User: The target is a DUF1496 domain-containing protein from Serratia: MKATVLCITPSEEAVGYLTAGKQYDIESTCSDGKCVRVIDDQGDEISIFVDQSSYGKFRELPKL

The starting nanobody, numbered sequentially, is: QLQLVESGGGLVQPGGSLRLSCEASGFTDESRIDAWYRQAPGKQRELVAFILFNGFTNYADSVKGRFTISRDNAKNTVYLQMNSLRPEDTAIYYCAKYVEDDSYRVDVYWGKGTPVTVSS

Backbone model:
């Protein structure tokens, strides 16, 4: 049903709360359409920017 | 010119096995994600399995334990080993390659597909 964002590579700062190879459910889309919101590994909501994210490299994929 | 060519599909009986291959040519960078998708008649294309550049793999629940994705970088080829095939695995199988461009965006490239039919 819902697309996810796959974490390809977390940034050094994000390694503690994002995991390479994990798909994160898209909880919502930011009002400007430039980011999606996900729940990280610690249960916190964070924003992932579509073109460039300080949290690392991501790609939208269908949920497995 | 960038090209992905799938092969290895065909007709097989339930319980049988097939190995699909996806040979890539013209790509200068290694992919970030290699994936297999499938599309059955009248259904949406669905993700079956992926393998990341670092070797992590994941699978749809419907194929876990039966399908294995792998990659041989020296041959520029990605494989899908399909065991214990069922009629519901009948579909056209597509490989996809996700490649980072110079703007750090990850673009997707698709093969033309290889048909798989699992029937008595």
């Amino acid at each position: 049903m819902k697309a996810t964002v796959l974490c390809i590579t977390p940034s050094e700062e994000a390694v503690g709360y994002l995991t390479a190879g994990k798909q994160y459910d898209i909880e919502s889309t930011c009002s400007d359409g430039k980011c999606v919101r996900v729940i990280d590994d610690q249960g916190d909501e964070i924003s992932i920017f579509v073109d460039q994210s300080s949290y690392g490299k991501f790609r939208e994929l269908p949920k497995l | 010119q960038l090209q992905l060519v799938e092969s290895g599909g065909g007709l097989v009986q339930p319980g049988g096995s097939l190995r699909l291959s996806c040979e890539a040519s013209g790509f200068t960078d290694e992919s970030r994600i290699d994936a297999w998708y499938r599309q059955a008649p009248g259904k949406q294309r669905e993700l079956v399995a992926f393998i990341l550049f670092n070797g992590f793999t994941n699978y749809a629940d419907s194929v876990k334990g039966r399908f294995t994705i792998s990659r041989d970088n020296a041959k520029n080829t990605v494989y899908l080993q399909m065991n214990s095939l069922r009629p519901e695995d009948t579909a056209i199988y597509y490989c996809a390659k996700y490649v980072e461009d110079d703007s750090y965006r990850v673009d997707v490239y698709w093969g033309k597909g290889t048909p798989v039919t699992v029937s008595s």

All structures and binding effects here are computed predictions, not experimental findings.

State whether the binder swaps p.Asn58Arg and p.Val106Ile are together favourable or unfavourable for binding.

Reply: Strongly favourable, as predicted, so this mutant becomes the reference. In CDR2, Arg58 keeps asparagine's contact with target Leu64 and adds a hydrogen bond to the target's Gly21 backbone. In CDR3, Ile106, like valine, rests against target Arg59 and forms a backbone hydrogen bond with it. Binder Ala60 and Tyr104 also gain contacts. Neither swap can be credited alone.

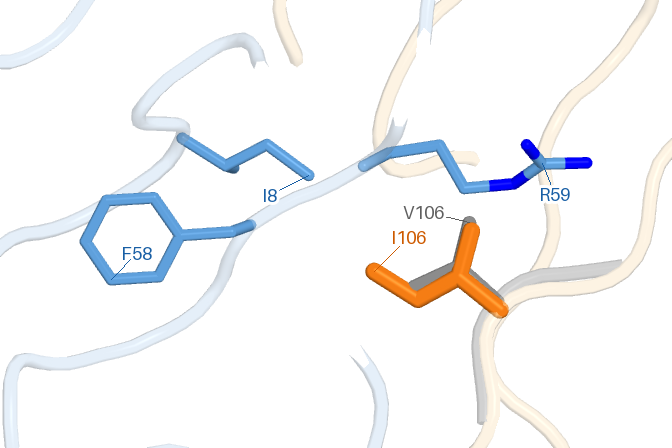
The p.Val106Ile swap, old side chain gray and new orange, with target Ile8, Phe58 and Arg59 in blue. Throughout, dashed lines are the polar contacts of just the one model drawn; some don't hold up in repeat predictions, and the text doesn't count them.

User: Would p.Leu52Tyr with p.Phe53Ser be a gain or a loss?

Reply: A large predicted loss. In CDR2, Leu52 only grazes the target, while Phe53 covers target Ile8. The mutant cannot be placed reliably; losing that cover or adding bulk at 52 could be responsible.

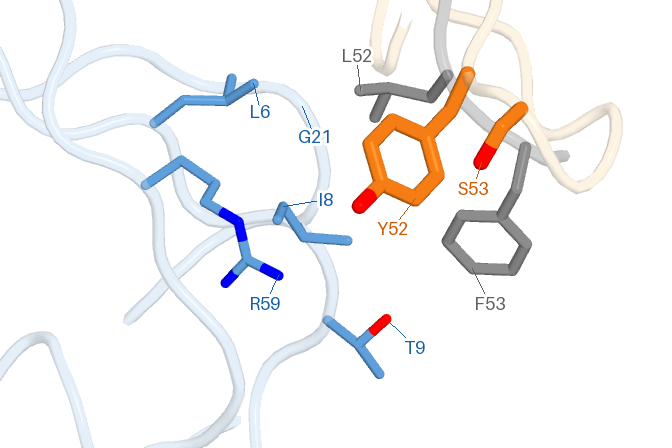
The p.Leu52Tyr and p.Phe53Ser swaps with target Leu6, Ile8, Thr9, Gly21 and Arg59.

User: Is the mutant with p.Arg105Asn and p.Val108Thr predicted to be the better binder?

Reply: No, predicted worse. CDR3 loses Arg105's salt bridge to target Asp51 and two backbone hydrogen bonds. Thr108 hydrogen-bonds to target Arg59, which valine only brushes, but this apparently cannot compensate.

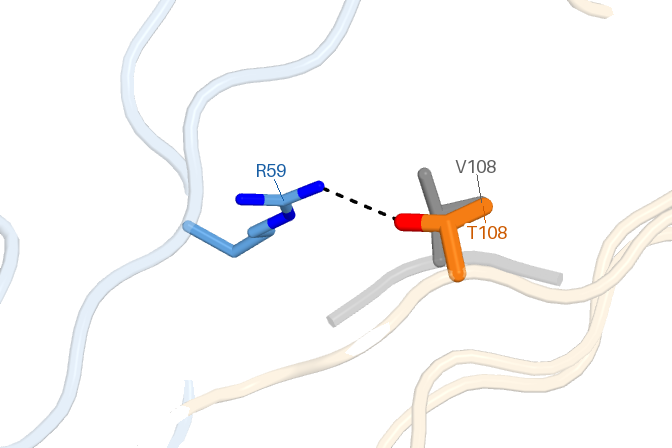
The p.Val108Thr swap with target Arg59.

User: Does p.Arg105Asn alone bring stronger binding than the reference?

Reply: No, predicted binding weakens. Asn105 makes no lasting target contact, suggesting that target Asp51 needs a longer, positively charged partner.

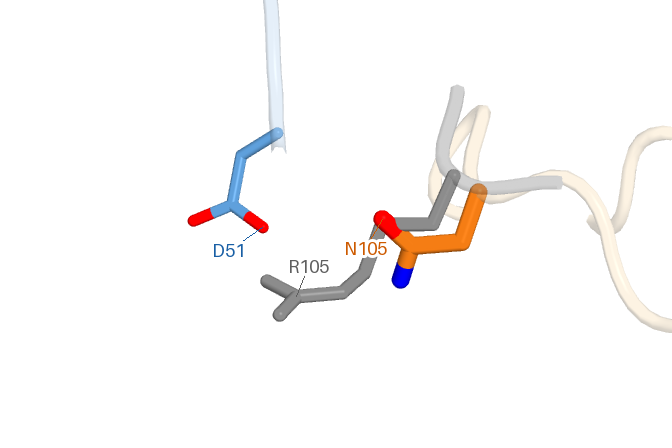
The p.Arg105Asn swap with target Asp51.

User: Which binds more tightly, the reference or the mutant with p.Phe50Ser and p.Tyr59Met?

Reply: The reference, by a wide predicted margin. In CDR2, Phe50 lies against target Leu6, Gln23, Leu61 and Leu64, whereas Tyr59 hardly reaches target Leu64. No convincing complex emerges, plausibly because small, polar serine leaves those leucines uncovered, though the swaps are not separated.

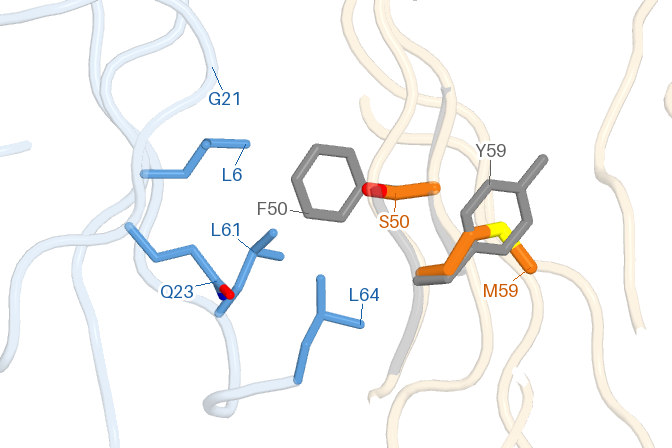
The p.Phe50Ser and p.Tyr59Met swaps, overlaid on the reference pose, with target Leu6, Gln23, Leu61 and Leu64.

User: Is p.Arg58Trp favourable or unfavourable?

Reply: Strongly unfavourable in the prediction. Arg58 hydrogen-bonds to the target's Gly21 backbone and touches its Leu64, while the mutant has no dependable placement. A rigid ring probably cannot reproduce arginine's flexible, polar reach.

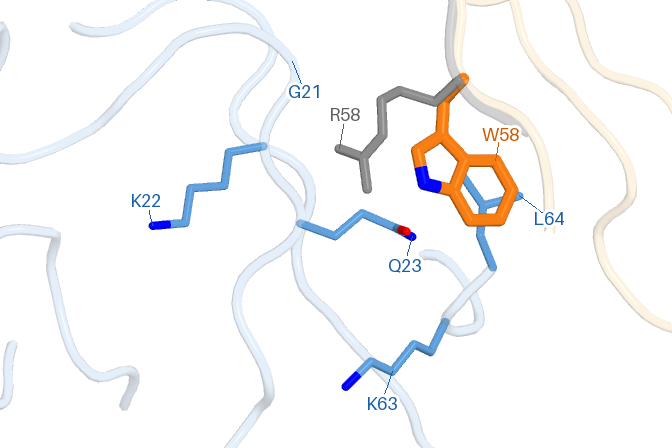
The p.Arg58Trp swap, overlaid on the reference pose, with target Gly21, Lys22, Gln23 and Leu64.

User: Would p.Glu100Leu be a gain or a loss?

Reply: A large predicted loss. Glu100 in CDR3 forms a salt bridge with target Lys57, which leucine merely skims, and binder Tyr104 loses its backbone hydrogen bond to that lysine. The charge pair may help anchor the loop.

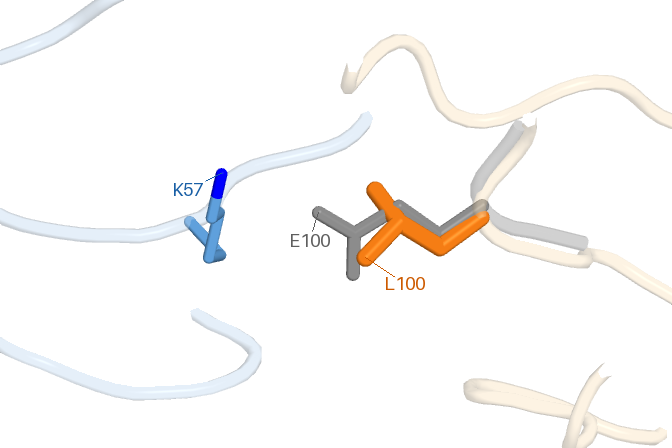
The p.Glu100Leu swap with target Lys57.

User: Is the p.Arg58Ile mutant predicted to bind better?

Reply: No, predicted far worse, with no trustworthy bound arrangement. Isoleucine's side chain cannot replace arginine's hydrogen bond to target Gly21. Together with tryptophan, this suggests that hydrophobic bulk beside target Leu64 is not enough.

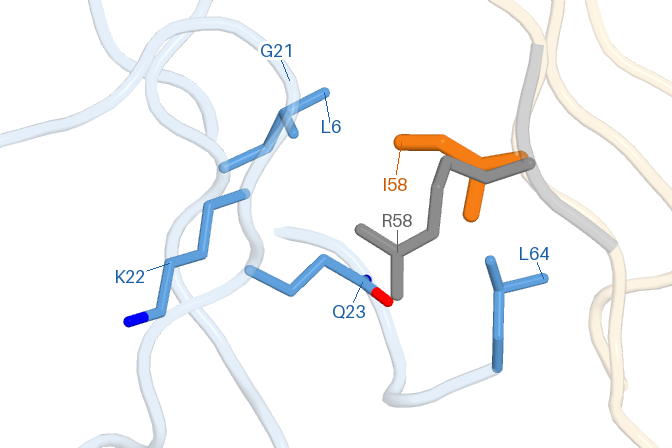
The p.Arg58Ile swap, overlaid on the reference pose, with target Leu6, Gly21, Gln23 and Leu64.

User: Do p.Tyr104Gly and p.Ile106Leu bring stronger binding?

Reply: No, modelled binding weakens. In CDR3, Gly104 keeps tyrosine's backbone hydrogen bond to target Lys57. Leu106 touches target Ile8 and Arg59 but lacks isoleucine's backbone bond to the latter. Beta-branched isoleucine or valine may hold the backbone in a more suitable shape, although neither swap is isolated.

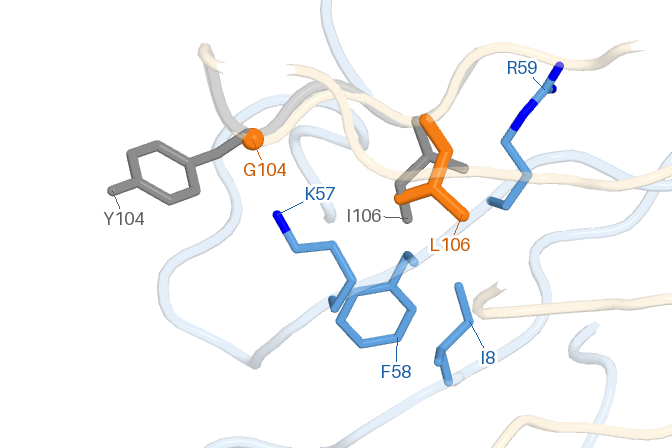
The p.Tyr104Gly and p.Ile106Leu swaps with target Ile8, Lys57, Phe58 and Arg59.

User: Compare p.Arg32Phe plus p.Tyr59Val with the reference: which binds more tightly?

Reply: The reference is expected to. In CDR1, Phe32 keeps arginine's contact with target Ile8 and adds target Lys57, while binder position 59 stays peripheral. Binder Tyr104 loses its backbone bond to that lysine, but the contacts do not clearly explain the decline.

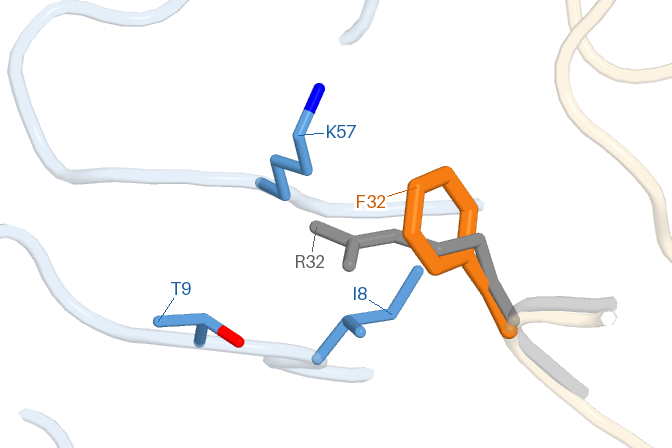
The p.Arg32Phe swap with target Ile8, Thr9 and Lys57.

User: State whether p.Arg105Gly is favourable or unfavourable.

Reply: Predicted unfavourable. The salt bridge to target Asp51 disappears, as does binder Tyr104's backbone bond. Since asparagine also falls short here, the missing charge is a likelier cause than glycine's flexibility alone.

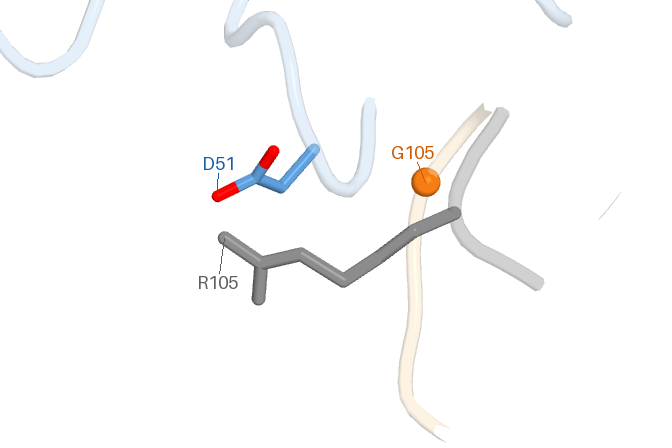
The p.Arg105Gly swap with target Asp51.

User: Would p.Phe53Val with p.Tyr98Gly be a gain or a loss?

Reply: A large computed loss. Phe53 covers target Ile8, and Tyr98 in CDR3 lies against target Arg59 and Leu61. Without both rings the binder finds no clear position, probably through lost packing, though each swap's share is unknown.

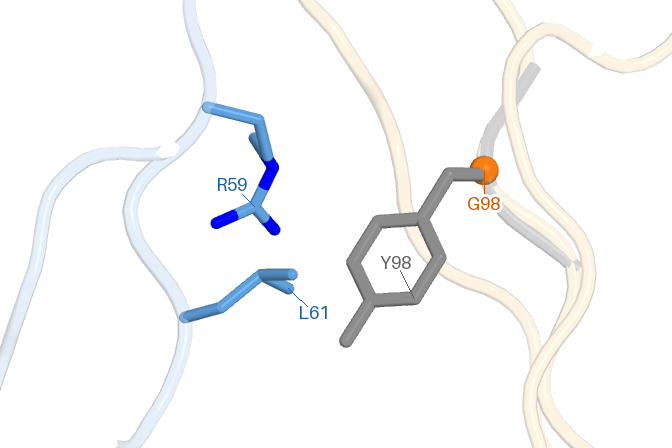
The p.Tyr98Gly swap, overlaid on the reference pose, with target Arg59 and Leu61.

User: Is the mutant with p.Tyr59Ser and p.Tyr98Gln predicted to bind better?

Reply: No, predicted far worse, and its placement is uncertain. Glutamine lacks the flat face that Tyr98 presents to target Arg59 and Leu61. That seems the likelier cause, but the swap at the binder's marginal Tyr59 may contribute.

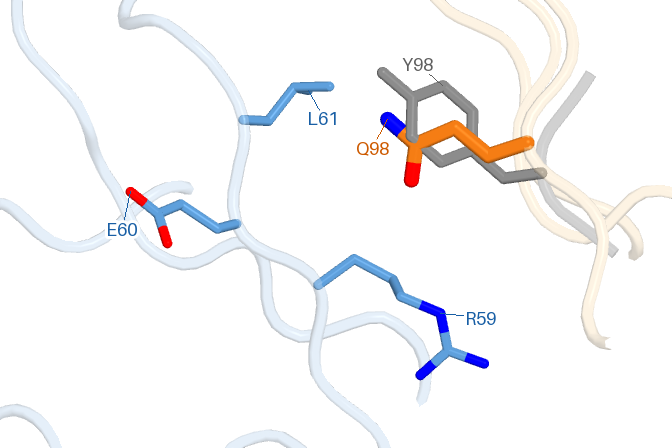
The p.Tyr98Gln swap with target Arg59, Glu60 and Leu61.

User: Do p.Ile33Tyr and p.Tyr59Leu bring stronger binding?

Reply: No, predicted binding weakens sharply, leaving no reliable complex. Ile33 in CDR1 nestles among target Leu6, Ile8 and Arg59, where tyrosine may be too large. Binder Tyr59 again changes too, so the cause remains open.

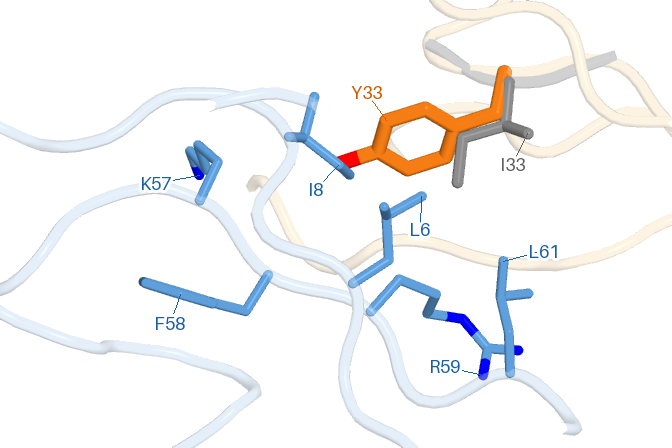
The p.Ile33Tyr swap, overlaid on the reference pose, with target Leu6, Ile8 and Arg59.

User: Which binds more tightly, the reference or the mutant with p.Tyr104Gly and p.Val108Asp?

Reply: The mutant is predicted to, and it becomes the reference. Where Val108 only brushes target Arg59, Asp108 forms a salt bridge. Gly104 retains the backbone bond to target Lys57, which needs no side chain, and binder Arg105 adds packing against target Asp51. The new charge pair is a plausible explanation, though it is not tested alone.

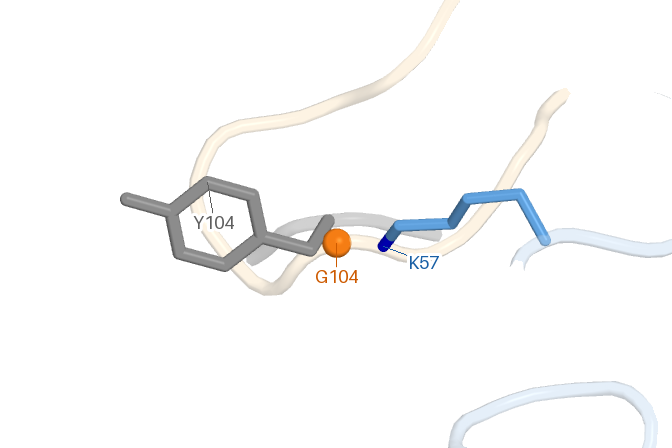
The p.Tyr104Gly swap with target Lys57.

User: Is p.Phe56Ile favourable or unfavourable?

Reply: Predicted favourable, making this mutant the reference. Phe56 in CDR2 only grazes target Ala20 and Gly21, whereas isoleucine settles against that alanine. The smaller, branched side chain seems to fit this target loop better.

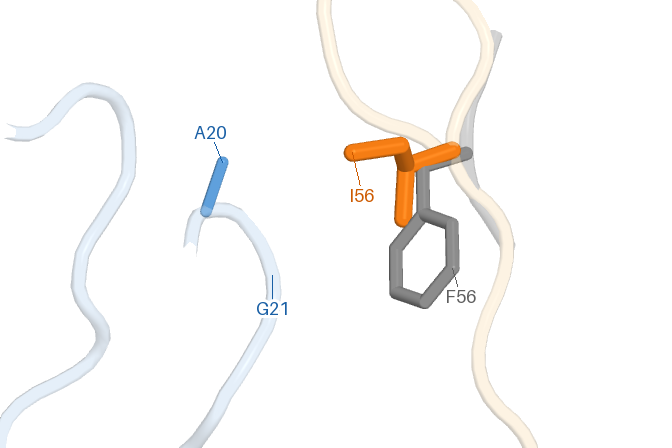
The p.Phe56Ile swap with target Ala20 and Gly21.

User: Which design ranks best overall?

Reply: The one combining p.Phe56Ile, p.Asn58Arg, p.Tyr104Gly, p.Val106Ile and p.Val108Asp. It has a confidently modelled interface and is predicted to bind far better than the start: QLQLVESGGGLVQPGGSLRLSCEASGFTDESRIDAWYRQAPGKQRELVAFILFNGITRYADSVKGRFTISRDNAKNTVYLQMNSLRPEDTAIYYCAKYVEDDSGRIDDYWGKGTPVTVSS

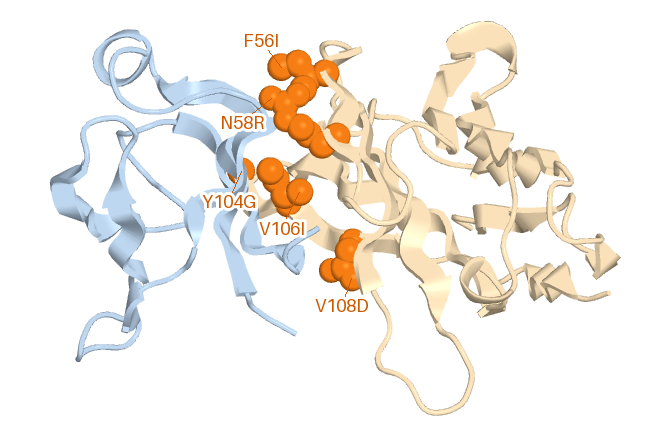
The whole final complex, target pale blue and binder pale orange, with side chains that differ from the start as orange spheres.

User: What does this target want from a binder?

Reply: The predictions favour hydrophobic cover for target Leu6, Ile8, Leu61 and Leu64, supplied by binder Ile33, framework Leu47 and the rings of Phe50, Phe53 and Tyr98. They also favour complementary charges in CDR3: Glu100, Arg105 and Asp108 facing target Lys57, Asp51 and Arg59, respectively. The target's Ala20 and Gly21 suit a compact hydrophobic residue at binder position 56 and a long hydrogen-bond donor at 58. Binder positions 104 and 106 supply backbone hydrogen bonds, with glycine sufficient at the first and beta-branching apparently preferred at the second.

The predictions argue against removing the binder's charge at 100 or 105 and against hydrophobic replacements at 58. Less certainly, because those swaps come in pairs, they discourage enlarging binder Ile33 or stripping the rings from 50, 53 and 98.